# Mutating a minibinder against a Streptococcus sanguinis DUF1934 protein

The target is a DUF1934 domain-containing protein from Streptococcus sanguinis.

Target sequence: MAKIKIISLDDTDNIIIQIGDKKLEAMISVALYNLKEGEEYDAELTFYMFGDFKLQLAANERYDITHIENYSYAITGKMIDSETIDVGFSISSEWLADYSYLVGQYVTCKLDRLEVNFL

Starting binder sequence: GKIRKKMKVFTGGIIYEVDAILYELGENEYLVLIYVYDKGKYVAYIKAYIDGDKAKFRVLEAKKDLFTLDTDDIRELVEKVLKEFDIDAEVEKQ

Predicted starting complex, target first:
């Protein structure tokens, strides 16, 4: 879960959110209630992979999220449990399940589509 | 609850690979996220909302020249996906 502010929202489930000083473009997956631009919510950040997923040890112990294109991002952070990477906020995904041996380590990967759930 | 299934769906003359995720929102109320692949390549993203015996779908992304199905073929795809989750609903485009 992360506290986010909705910056923009459209009818194609495209959303721009603000977390701290960062603005991220993502796709809404599930929303159980009506959302309003300019308001703050607790949200779950996750991702979907269209292609193969690879998680690697990071060269540096740092937190980073860098936009590649569309909804795709490169991230670096600490894997804090078998489903979660901390990059200054939590990003969770089932794609991490096969990498539980990396829990406690700094890791890096490419996400094909950053997604947001409002549950 | 959340249920994920992978399946193959024949419609419009093509066998698509589908990765579908069902969320139960309430009694007889579901949201199904449908990721569509052709020969391993992502080609479309569809959401279906189900309330009782009615379902409505939106095509949120379709890769140009790779996903050219008409509405009737897409309805058939959604119907077949819903049947894999034992959902029997009348499907229409939102």
């Amino acid at each position: 879960m992360a506290k986010i502010k909705i910056i923009s929202l459209d009818d194609t489930d495209n959303i721009i959110i603000q977390i701290g000083d960062k603005k991220l473009e993502a796709m809404i997956s599930v929303a159980l209630y009506n959302l309003k631009e300019g308001e703050e919510y607790d949200a779950e950040l996750t991702f979907y992979m269209f292609g193969d997923f690879k998680l690697q040890l990071a060269a540096n112990e740092r937190y980073d999220i860098t936009h590649i294109e569309n909804y795709s991002y490169a991230i670096t952070g600490k894997m804090i449990d078998s489903e979660t990477i901390d990059v200054g906020f939590s990003i969770s995904s089932e794609w991490l399940a096969d990498y539980s041996y990396l829990v406690g380590q700094y890791v890096t990967c490419k996400l094909d589509r950053l997604e947001v759930n409002f549950l | 609850g959340k249920i994920r299934k992978k399946m193959k769906v024949f419609t419009g003359g093509i066998i698509y690979e589908v990765d579908a995720i069902l969320y139960e929102l309430g009694e007889n109320e579901y949201l199904v996220l449908i990721y569509v692949y052709d020969k391993g390549k992502y080609v479309a993203y569809i959401k279906a909302y189900i309330d009782g015996d009615k379902a409505k779908f939106r095509v949120l992304e379709a890769k140009k020249d790779l996903f050219t199905l008409d509405t009737d073929d897409i309805r058939e795809l959604v119907e077949k996906v819903l049947k894999e989750f034992d959902i029997d609903a009348e499907v229409e485009k939102q």

All structures and binding effects described here are computed predictions, not measurements.

## Step 1: D72E

Taken alone, the D72E variant is predicted to bind about as tightly as the parent sequence, here the starting design. Binder position 72 lies in helix 1, where neither aspartate nor the longer glutamate makes steady contact with the target. The mutation is not kept.

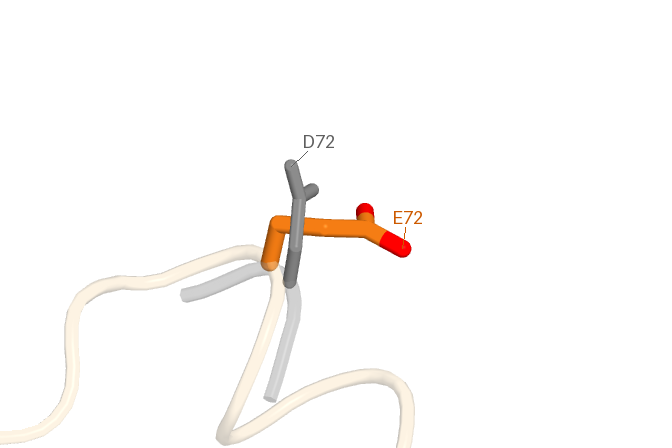
D72E, with the old side chain gray and the new one orange; target residues, blue in other close-ups, are too distant to be drawn. Each close-up shows one of several predicted models, with close polar atoms joined by dashes; the text counts only contacts that most of the models share.

## Step 2: K2A/D19I

In the model, K2A/D19I renders the binder far less sticky toward the target. Alanine in strand 1 gives up the salt bridge from K2 to target E94. In strand 2, D19 packs against target Y48 and hydrogen-bonds to it, whereas isoleucine only grazes it. Either loss could be responsible, and the pair is discarded.

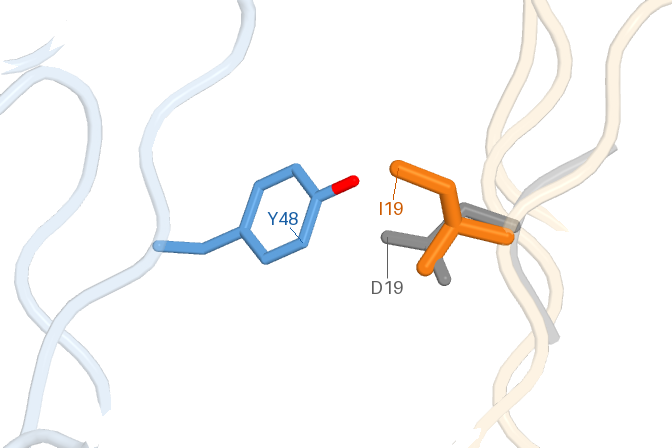
D19I beside target Y48.

## Step 3: Y35L

The Y35L variant is expected to show far weaker binding than the parent sequence. Binder Y35, in strand 3, rests against target Y48 and F50 and hydrogen-bonds to target E115. Leucine has neither the ring nor the hydroxyl, which probably explains the loss, although the variant cannot be placed reliably on the target. Y35 stays.

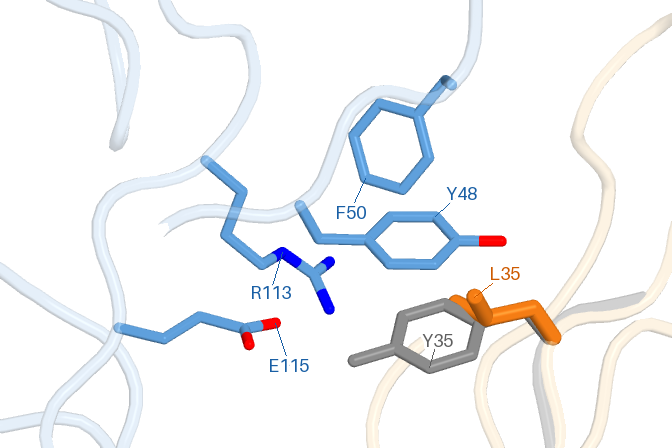
Y35L laid onto the parent's pose, with target Y48, F50, R113 and E115.

## Step 4: K47N

The binder bearing K47N is predicted to engage the target less tightly than the parent sequence does. From strand 4, K47 forms a salt bridge with target D13 and hydrogen-bonds to the target backbone at I28 and S29. The short, neutral asparagine retains only the bond to S29. The binder also shifts, losing its salt bridges to target E94 while gaining contacts elsewhere. Lysine's reach and charge seem to hold the pose, and it is retained.

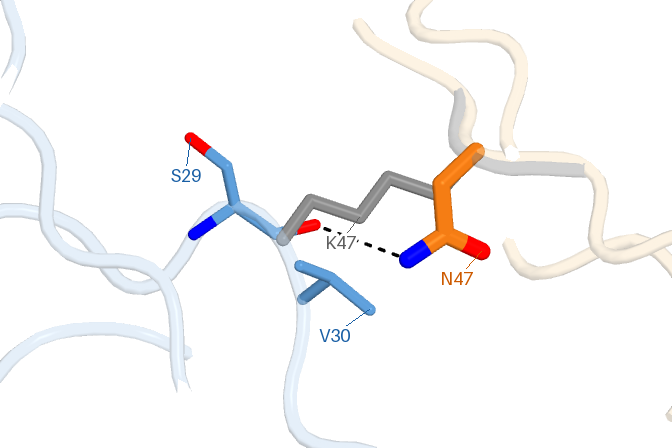
K47N near target S29 and V30, with the old binder laid onto the new pose.

## Step 5: D19S/Y35L

Taken as a pair, D19S/Y35L gives a variant predicted to bind far less tightly than the parent sequence. Both replaced binder residues touch target Y48, and no dependable pose emerges without them. Since Y35L is already very costly alone, this discarded pair says little about serine at position 19.

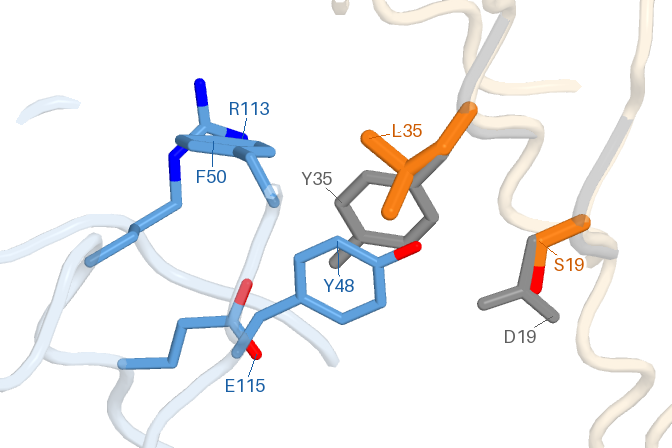
D19S/Y35L laid onto the parent's pose, with target Y48, F50, R113 and E115.

## Step 6: I21F/K41E

As modelled, I21F/K41E makes the binder stickier toward the target. In strand 2, I21 has no lasting target contact, but the larger phenylalanine reaches target Y48. Binder position 41, in strand 4, makes no steady contact with either charge. The added aromatic packing is the likelier cause, though the pair does not isolate it. Both mutations enter the parent sequence.

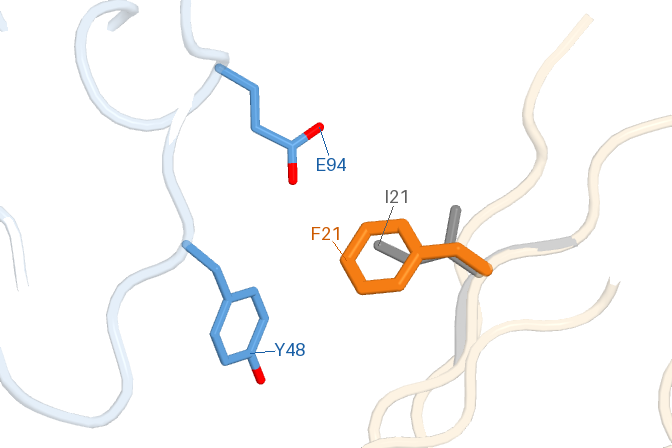
I21F with target Y48 and E94.

## Step 7: D19M

The D19M variant is expected to show far weaker binding than the parent sequence. Methionine still lies against target Y48, but aspartate's hydrogen bond is gone, and a new bond from binder Y37 to the backbone of target F50 does not compensate. This single mutation suggests that position 19 needs a polar partner for the tyrosine, beyond mere packing. D19 stays.

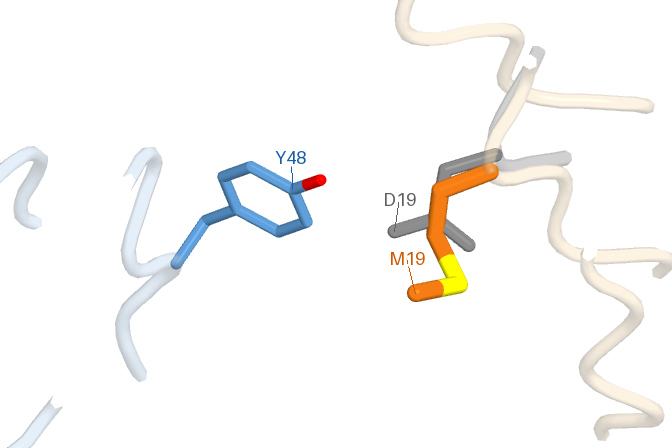
D19M beside target Y48.

## Step 8: D19V/L60K

The binder bearing D19V/L60K is computed to engage the target far less tightly than the parent sequence does. Valine only brushes target Y48. In strand 5, L60 rests on target T12 and D13; lysine loses the T12 contact but bonds to the backbone of target D11 and pairs with D13. Meanwhile, binder R58 and K2 lose their salt bridges to target D13 and E94, respectively. Losing D19 may suffice to explain the result, so the effect of L60K is unclear. Neither is kept.

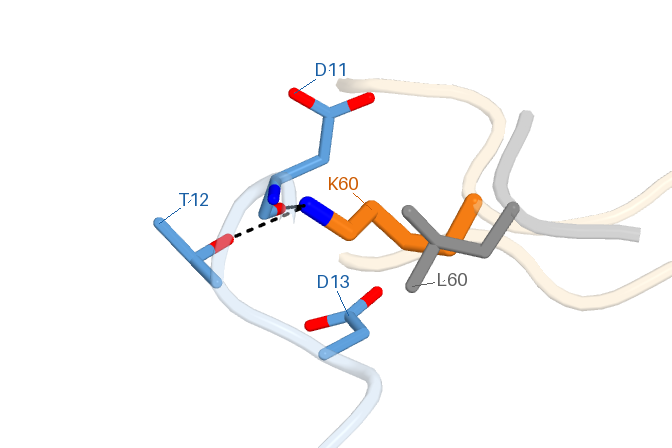
L60K with target D11, T12 and D13.

## Step 9: E24D/L31V

Taken together, E24D/L31V is predicted to give tighter binding than the parent sequence. Binder position 24, in strand 2, has no steady target contact before or after. In strand 3, valine meets target V30 just as L31 does. Valine generally suits β-strands, but the contacts do not explain the gain. Both mutations are carried forward.

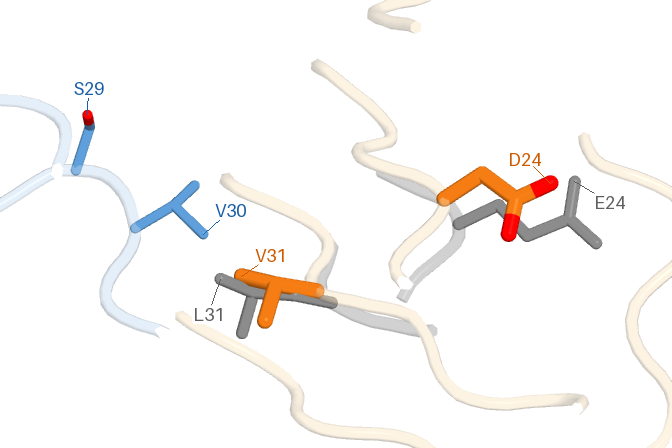
E24D/L31V with target S29 and V30.

## Step 10: L60N/E61D

In the model, L60N/E61D leaves the binder far less sticky toward the target. Asparagine trades leucine's packing on target T12 and D13 for a hydrogen bond to D13. Next door in strand 5, aspartate preserves the salt bridge from E61 to target R113. Farther off, binder R4 and V31 lose their packing on target W95 and V30. Lost nonpolar contact is a plausible cause, but neither mutation is isolated, and both are dropped.

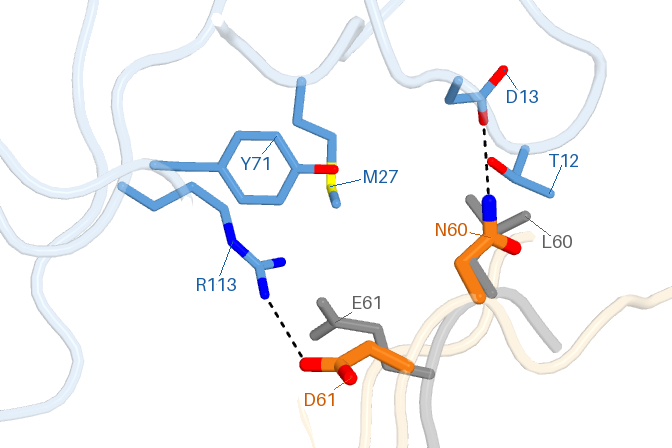
L60N/E61D with target T12, D13, M27, Y71 and R113.

## Step 11: D73E

The D73E variant is expected to show binding on par with the parent sequence. This helix 1 position on the binder keeps its charge and makes no persistent target contact in either form. The parent sequence is unchanged.

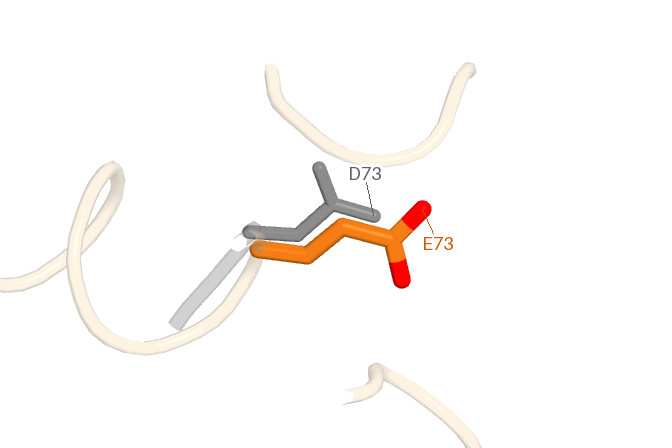
D73E, with no target residue near enough to be drawn.

## Step 12: F21A/E61Y

The binder bearing F21A/E61Y is predicted to hold the target less tightly than the parent sequence does. Alanine gives up the packing of F21 against target Y48, and neutral tyrosine loses the salt bridge from E61 to target R113. Either could account for the decline, and the pair is set aside.

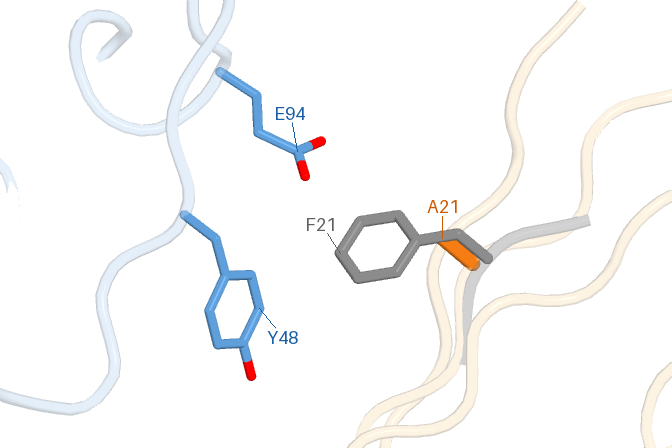
F21A with target Y48 and E94.

## Step 13: Y23F

Taken alone, the Y23F variant is predicted to bind about as tightly as the parent sequence. Binder Y23, in strand 2, lies against target V30 and L119, while phenylalanine keeps only the V30 contact. The hydroxyl and this contact with L119 appear to add little, but with no gain, Y23 stays.

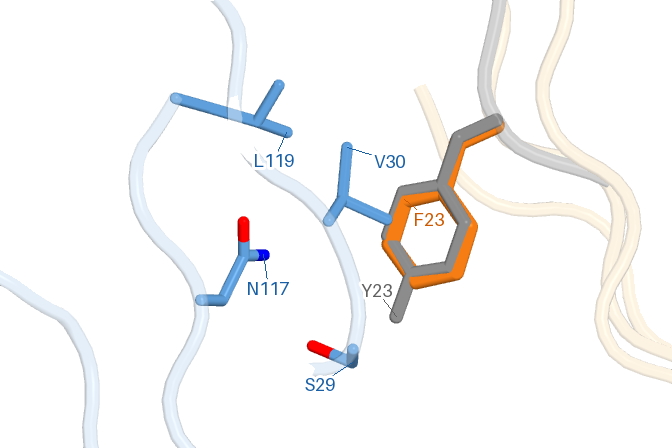
Y23F with target S29, V30, N117 and L119.

## Step 14: D19L/R58H

As computed, D19L/R58H renders the binder far less sticky toward the target. Like methionine, leucine touches target Y48 without a hydrogen bond. In strand 5, R58 pairs with target D13 and bonds to the backbone of target D11; the shorter, mostly neutral histidine does neither. Its cost cannot be separated from that of losing D19, and both mutations are discarded.

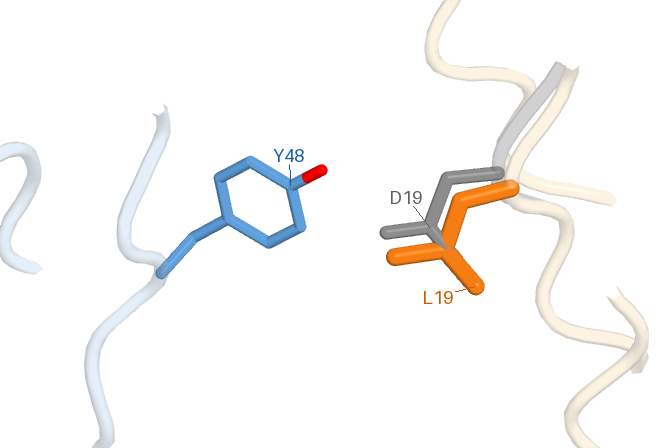
D19L beside target Y48.

## Step 15: L33N

The L33N variant is expected to show stronger binding than the parent sequence. In binder strand 3, L33 simply leans on target S29, whereas asparagine hydrogen-bonds to that residue's backbone. An amide probably suits this loop because it satisfies a polar backbone group that leucine can only cover. L33N joins the parent sequence.

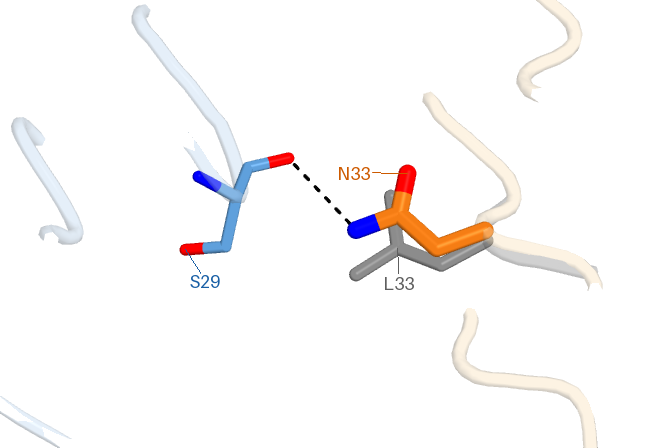
L33N beside target S29.

## Step 16: Y23L

The binder bearing Y23L is predicted to engage the target less tightly than the parent sequence does. Leucine keeps the contact with target V30 and loses target L119, while other binder residues gain contacts with target S29. Phenylalanine also loses L119 without penalty, so the missing aromatic ring is the likelier explanation. Y23 is retained.

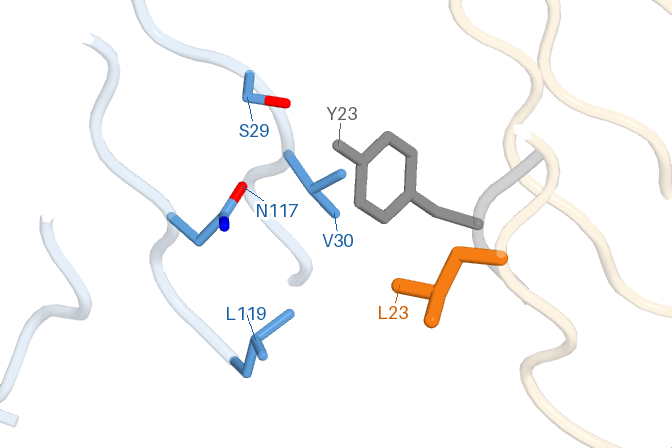
Y23L with target S29, V30, N117 and L119.

## The final design: I21F/E24D/L31V/L33N/K41E

The best design combines steps 6, 9 and 15. It is predicted to bind far better than the start, with a confidently modelled interface.

Final binder sequence: GKIRKKMKVFTGGIIYEVDAFLYDLGENEYVVNIYVYDKGEYVAYIKAYIDGDKAKFRVLEAKKDLFTLDTDDIRELVEKVLKEFDIDAEVEKQ

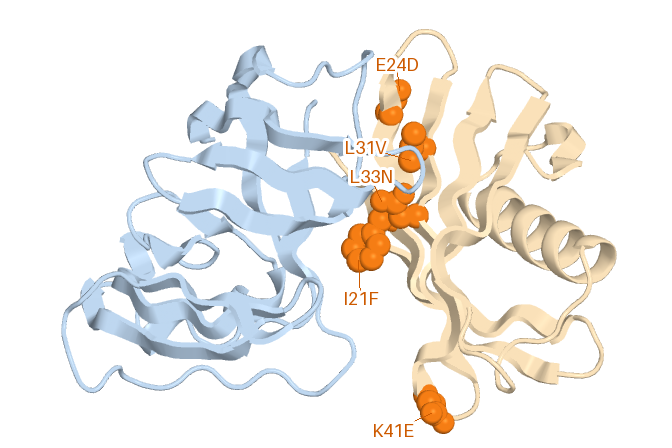
The final complex, with the target pale blue, the binder pale orange and side chains that differ from the start as orange spheres.

## What this target wants from a binder

The predictions favor a β-sheet face that combines aromatic packing with well-placed polar groups. Around target Y48 and F50, they favor binder D19 and Y35, both able to pack and hydrogen-bond, and probably F21. Along the target loop at S29 and V30, they favor asparagine at binder position 33 and an aromatic ring at 23, with valine acceptable at 31.

Target D13 appears best met by the long, positive binder K47. Binder R58 and the nonpolar L60 in the same region, and binder E61 opposite target R113, also look worth keeping, though that evidence comes only from paired mutations.

The predictions disfavor nonpolar replacements for binder D19, leucine in place of Y23 or Y35, and shortening K47 to asparagine. Conservative swaps at binder helix positions 72 and 73 offer no expected benefit.